An isoleucine lay exposed on a helix of the hydrogenase maturation factor HypA, with a glutamate one turn away on either side. That helix and a neighbouring β-strand formed the site for a series of nanobody mutants. Every structure and outcome described here was a computer prediction, and none was measured at the bench.

The target sequence was: MHEISLMEETLTIILETAQKENAVKIHRLNMRIGAVSGVVPEALQFAFDVTTQGTIAADAQLNIELVPTLCHCTECNRKFAPIDIIYQCECGSLNNKIIQGKEIEIVSLEIS

The starting nanobody was: QVQLVETGGGLVQPGGSLRLSCTASGFTFSKYSMNWVRQAPGKGLEWLSLISGSGGSISYADSVKGRFTISRDNAKNTLYLQMNSLQPDDTAVYFCARVDYDKRGNIITVSFHWGQGTQVTVSS

In the starting model, the nanobody's CDR3 loop ran alongside the target strand, with Asn106, Ile108 and Val110 making backbone hydrogen bonds to target Ile111, Leu109 and Val107, respectively. CDR1, CDR2 and framework Trp47 faced the helix. Each mutant was made from the best design so far, the current lead, and compared with it.

The first mutant carried Asn106Val in CDR3, where the asparagine both packed against target Ile111 and paired with its backbone. It underperformed the starting design in silico, and no reliable binding pose emerged. Asparagine tolerates turn conformations that β-branched valine resists, so the mutation may have strained the loop as it entered the strand pairing.

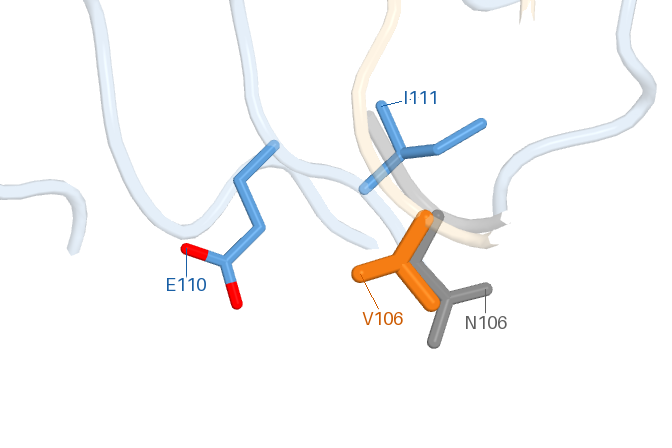
Asn106Val is shown near target Glu110 and Ile111, with the old side chain gray, the new one orange and target residues blue. In every panel, a dashed line is a polar contact in that particular model; a bond that most other predictions lack is treated as absent in the text.

Ser33Lys in CDR1 came together with Tyr101Leu in CDR3. The serine had hydrogen-bonded to target Glu16, and the tyrosine had rested on target Thr17 and Lys20. The pair was expected to reduce affinity. The nanobody could not be placed with confidence, so no contacts were available to show which mutation was responsible.

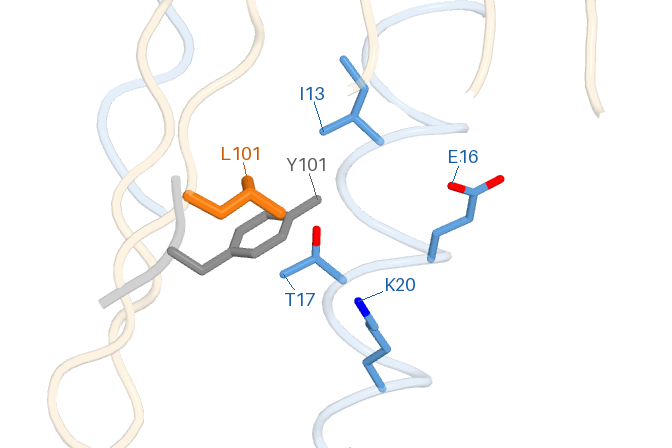
Tyr101Leu is shown with target Ile13, Glu16, Thr17 and Lys20.

The next mutant combined Leu50Ile, Tyr101Phe and Thr109Asn. Leu50 in CDR2 had covered target Thr12 and Ile13, Tyr101 lay farther along the same helix, and Thr109 in CDR3 had grazed target Val107 and Ser108. This combination underperformed in silico, leaving the starting design as the current lead. Its pose was uncertain, a reminder that chemically modest changes need not be harmless.

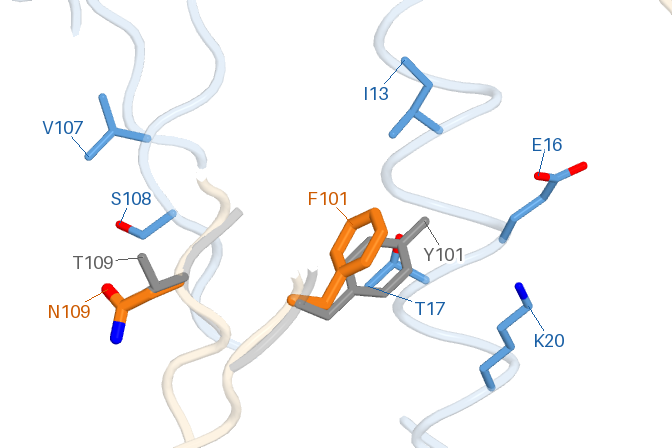
Tyr101Phe and Thr109Asn appear with target Ile13, Glu16, Thr17, Lys20, Val107 and Ser108.

Tyr101Pro, on its own, replaced the aromatic ring that lay against target Thr17 and Lys20. The mutant outperformed the starting design in silico and became the current lead. Proline kept only the Thr17 contact, so added packing could not explain the gain. Its ring restricts the backbone, and it may have held CDR3 in a shape suited to the site.

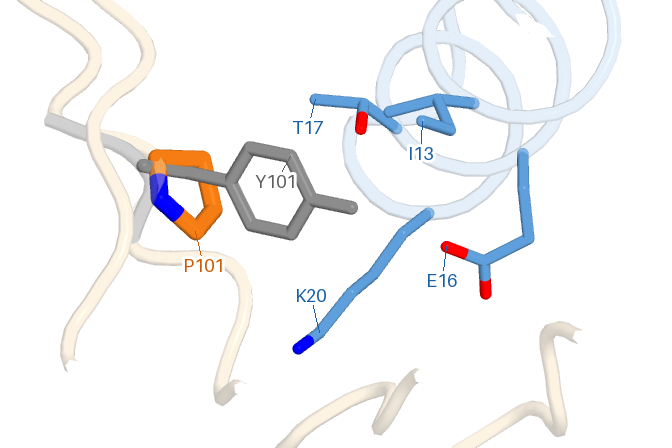
Tyr101Pro is drawn beside target Ile13, Glu16, Thr17 and Lys20.

Val110Ile lengthened a CDR3 residue that touched target Ile106 and paired with the backbone of target Val107. It was expected to enhance affinity and was carried forward. Isoleucine preserved both interactions and also reached target Thr17 and Leu109. The extra carbon probably filled space between helix and strand, while the side chain kept the β-branching that suits an extended backbone.

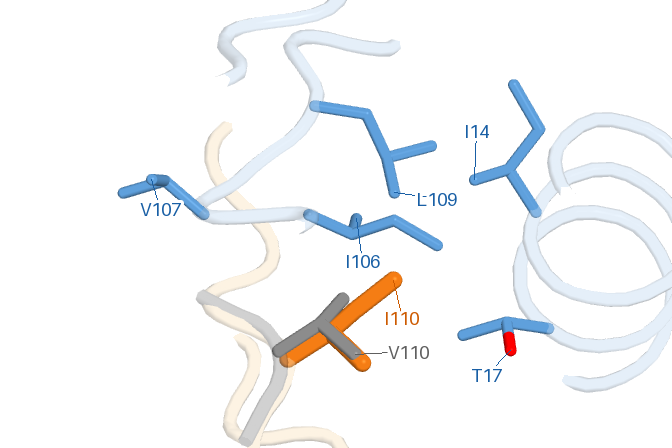
Val110Ile is shown among target Ile14, Thr17, Ile106, Val107 and Leu109.

Ile107Val shortened a nearby CDR3 side chain that had leaned on target Glu110. Predicted affinity was about the same, and the current lead kept its isoleucine. Valine only brushed target Ser108 and Leu109, which suggested that the contact with the charged glutamate had contributed little.

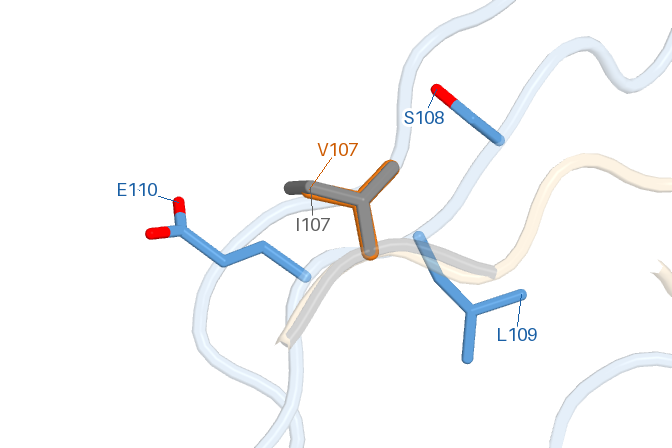
Ile107Val appears alongside target Ser108, Leu109 and Glu110.

Asn35Ser, Ser59Ile and Asn106Val altered all three CDRs at once. Asn35 had lightly touched target Ile13, and Ser59 had sat against target Thr12. In the current lead, Asn106 hydrogen-bonded to target Glu110 as well as to the Ile111 backbone. The mutant underperformed in silico and was set aside. Ser35 made no steady contact, Ile59 reached target Thr12 and Glu16, and Val106 kept the backbone pairing but merely packed against target Glu110. Contacts along the helix were also rearranged. Valine at 106 was a plausible culprit, having already done harm alone.

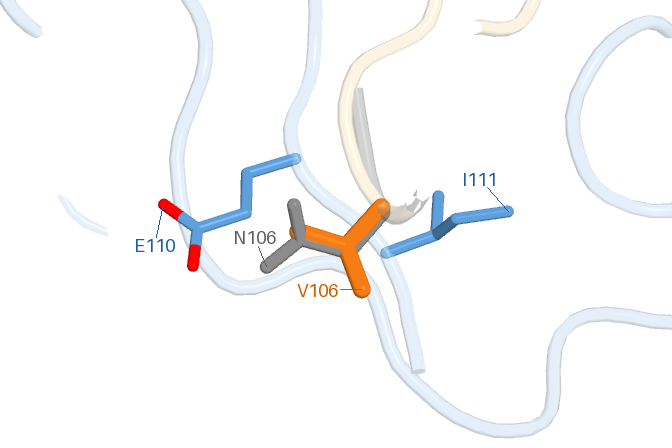
Asn106Val is drawn with target Glu110 and Ile111.

Pro101Val exchanged the proline resting on target Thr17 for a residue of similar size. The change was expected to reduce affinity, so proline stayed. Valine still touched Thr17, but the nanobody's Lys31 lost its backbone hydrogen bond to target Lys20, and its Lys103 left target Ile111. These more distant losses fitted the idea that proline helped to set the loop's shape.

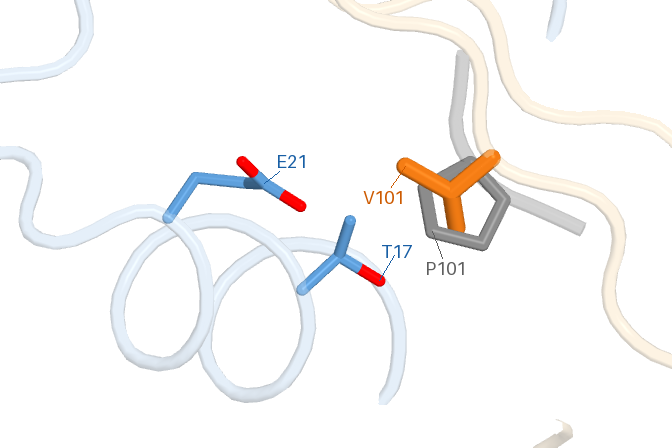
Pro101Val is shown near target Thr17 and Glu21.

Another mutant brought together Lys31Asp, Ser33Phe and Asn106Gly. The backbone of Lys31 in CDR1 had bonded to target Lys20, Ser33 to target Glu16, and Asn106 to target Glu110 and Ile111. In silico, it underperformed the current lead. Asp31 scarcely reached Lys20 despite their opposite charges, Phe33 spread over target Thr12, Ile13 and Glu16, and Gly106 retained only the backbone pairing. The nanobody's Ile107 and Ile110 also lost touch with target Glu110 and Thr17, respectively. Lost hydrogen bonds or a floppier CDR3 could have been responsible, but the mutations could not be judged separately.

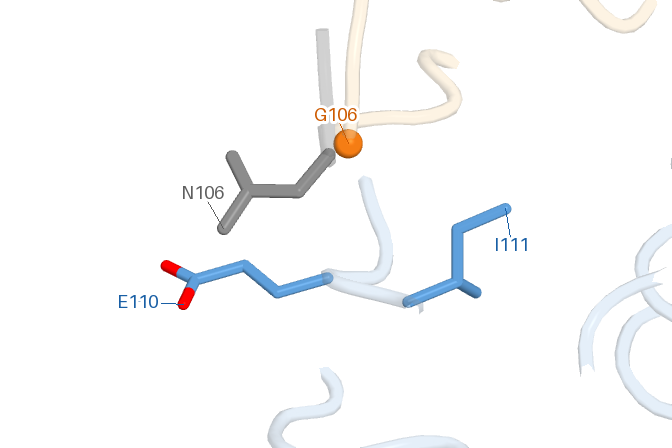
Asn106Gly appears beside target Glu110 and Ile111.

Lys31Ser changed only the CDR1 residue whose backbone bonded to target Lys20. The mutant performed about as well as the current lead in silico and was not adopted. Serine made the same bond, as was reasonable for an interaction that used the main chain.

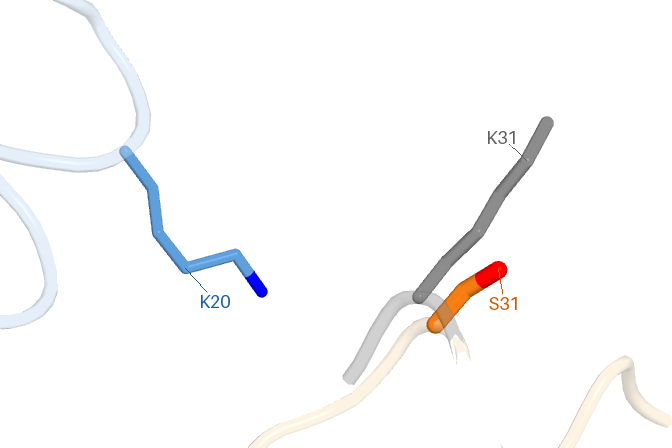
Lys31Ser is shown with target Lys20.

Ser33Phe was then paired with Thr109Trp, replacing the serine bonded to target Glu16 and the threonine that skimmed target Val107 and Ser108. Together they were expected to enhance affinity, and this mutant became the current lead. Phe33 covered target Thr12, Ile13 and Glu16, while Trp109 settled onto Val107 and Ser108. Framework Lys43 gained a backbone hydrogen bond to target Lys102, and the nanobody's Leu50 reached target Glu9, although Lys31 and Ile110 let go of target Lys20 and Thr17, respectively. The aromatic rings probably buried more of both helix and strand. Neither was tested alone, so the credit belonged to the pair.

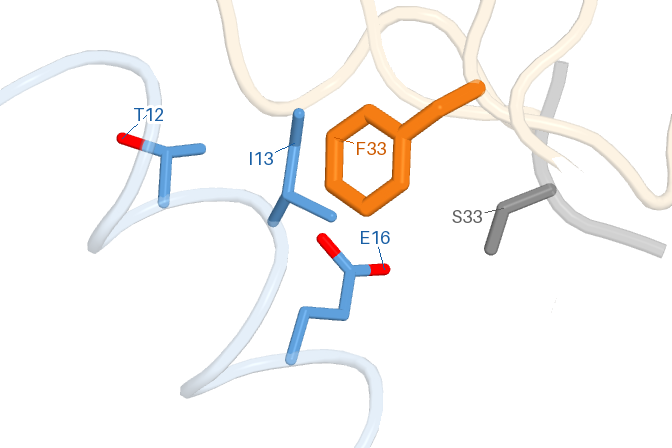
Ser33Phe is drawn against target Thr12, Ile13 and Glu16.

Lys103Arg, Asn106Tyr and Ile108Leu all fell within CDR3. Lys103 had touched target Glu21, and Asn106 had paired with target Ile111. Ile108 had nestled among target Thr17, Glu21, Leu109 and Ile111 while bonding to the Leu109 backbone. The mutant underperformed by a wide margin in silico. Tyr106 and Leu108 kept their predecessors' partners, and Arg103 bonded to the backbone of target Glu21 and touched Ile111. However, the pose shifted, and the nanobody's Phe33, Lys43 and Leu50 lost contact with target Thr12, Lys102 and Glu9, respectively. The reshaped loop may have fitted locally at the expense of the remaining interface.

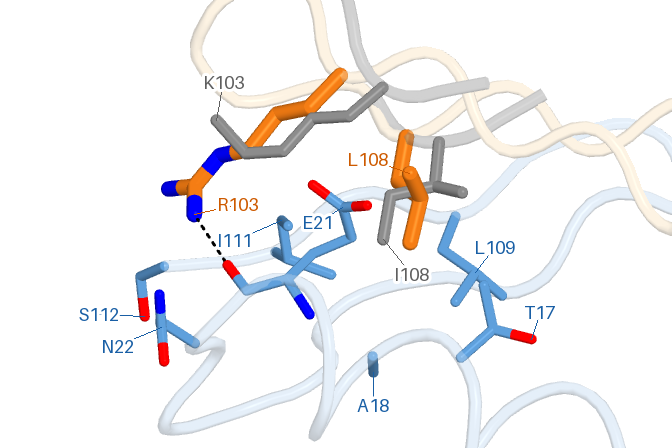
Ile108Leu and Lys103Arg appear with target Thr17, Ala18, Glu21, Asn22, Leu109, Ile111 and Ser112.

Pro101Tyr put the starting residue back in place of the proline on target Thr17. It was expected to reduce affinity sharply and was not kept. No dependable pose remained, even with the mutations gained in the meantime, again suggesting that the loop relied on proline's constraint.

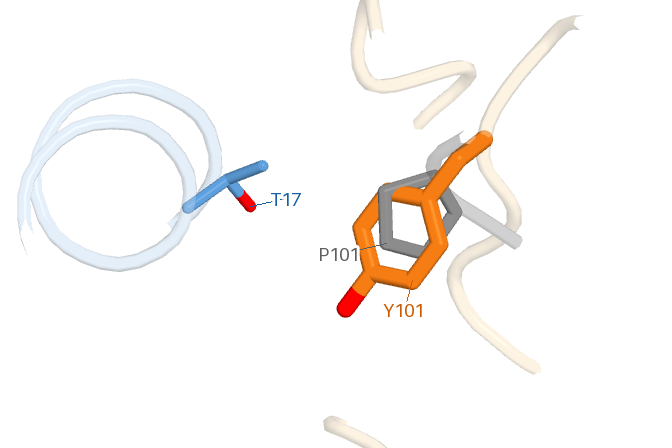
Pro101Tyr is laid onto the earlier design's pose beside target Thr17.

Ser52Lys and Ser59Thr in CDR2 were combined with Asn106Asp. The serines had made only glancing contact with target Glu16 and Glu9, respectively, and the asparagine had paired with the backbone of target Ile111. This mutant outperformed the current lead in silico and replaced it. Lys52 lay against Glu16 and formed a salt bridge with it, Thr59 grazed target Glu9 and Thr12, and Asp106 preserved the backbone pairing. The nanobody's Asp62 lost a hydrogen bond to target Ser5. Charge pairing with the acidic helix was the likeliest source of the gain, though no mutant isolated it.

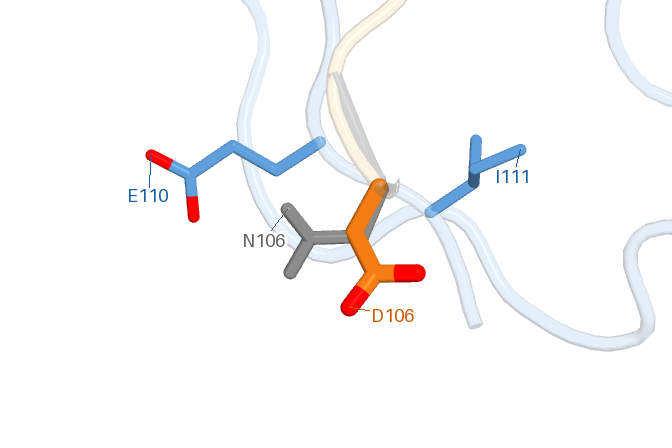
Asn106Asp is shown next to target Glu110 and Ile111.

Lys52Arg was accompanied by Val99Ile and Phe112Ser in CDR3. Lys52 had held the salt bridge to target Glu16, while Val99 had pressed on target Ile13 and Phe112 had just reached it. A large reduction in affinity was expected, and the current lead stood. The pose was too uncertain to interpret. Arginine retained the positive charge, so its different shape, crowding at position 99 or the loss of the aromatic ring were more plausible causes.

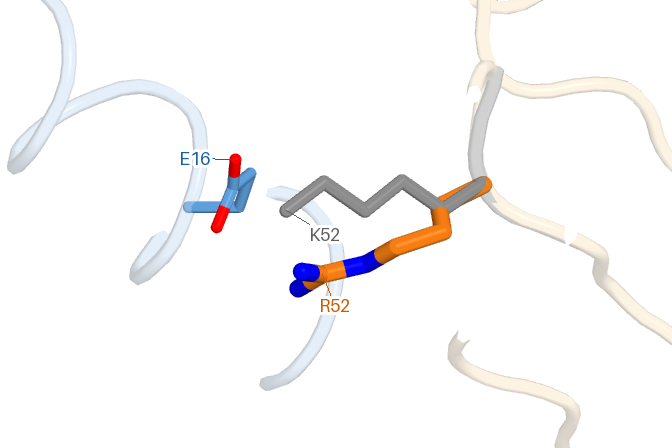
Lys52Arg is laid onto the earlier design's pose near target Glu16.

Val99Leu and Phe112Met changed the same CDR3 residues, the first packed against target Ile13 and the second at its fringe. This mutant heavily underperformed in silico and was discarded. Once more there was no trustworthy pose, this time with Lys52 intact. The space over Ile13 may have been too tight for anything larger than valine, or Phe112 may have supported the loop from within the nanobody.

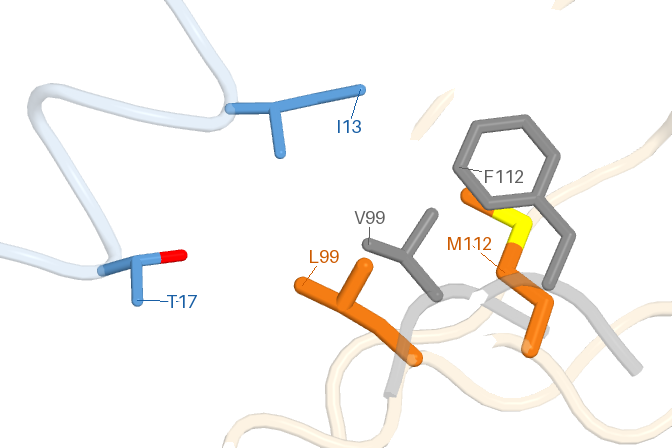
Val99Leu and Phe112Met are drawn with target Ile13 and Thr17.

The best design of the series therefore carried Ser33Phe, Ser52Lys, Ser59Thr, Tyr101Pro, Asn106Asp, Thr109Trp and Val110Ile. It far outperformed the starting nanobody in silico, and its interface was predicted with confidence.

Its sequence was: QVQLVETGGGLVQPGGSLRLSCTASGFTFSKYFMNWVRQAPGKGLEWLSLIKGSGGSITYADSVKGRFTISRDNAKNTLYLQMNSLQPDDTAVYFCARVDPDKRGDIIWISFHWGQGTQVTVSS

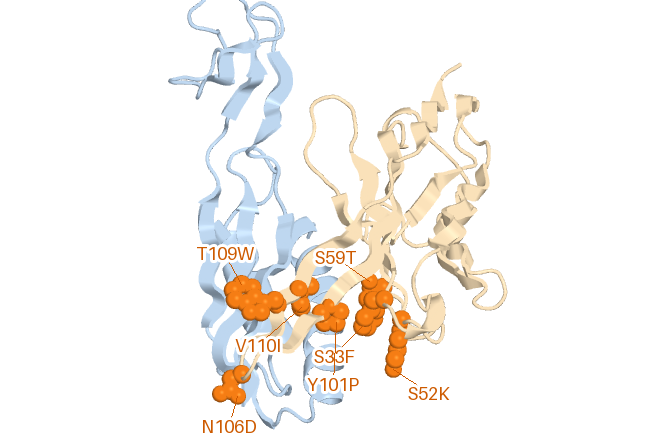
The final complex is shown with the target pale blue, the nanobody pale orange and the side chains that differ from the start as orange spheres.

Overall, the predictions favored a binder whose CDR3 paired with the target strand through the backbones of positions 106, 108 and 110. Isoleucines at 108 and 110 supplied branched hydrophobic packing, tryptophan at 109 covered the strand, and proline at 101 probably steadied the loop over target Thr17. Asparagine or aspartate suited position 106. Against the helix, the favored nanobody surrounded target Ile13 with hydrophobic Phe33, Leu50 and Val99, and offered Asn35, Lys52 and Lys103 to target Glu9, Glu16 and Glu21, respectively. Framework Trp47 spanned helix and strand, whereas positions 31 and 107 tolerated serine and valine.

The predictions argued against replacing the binder's Pro101 or putting valine at 106. With less certainty, because the mutations came in groups, they also disfavored enlarging Val99 while replacing Phe112, and reshaping positions 103, 106 and 108 together, even when the local contacts survived.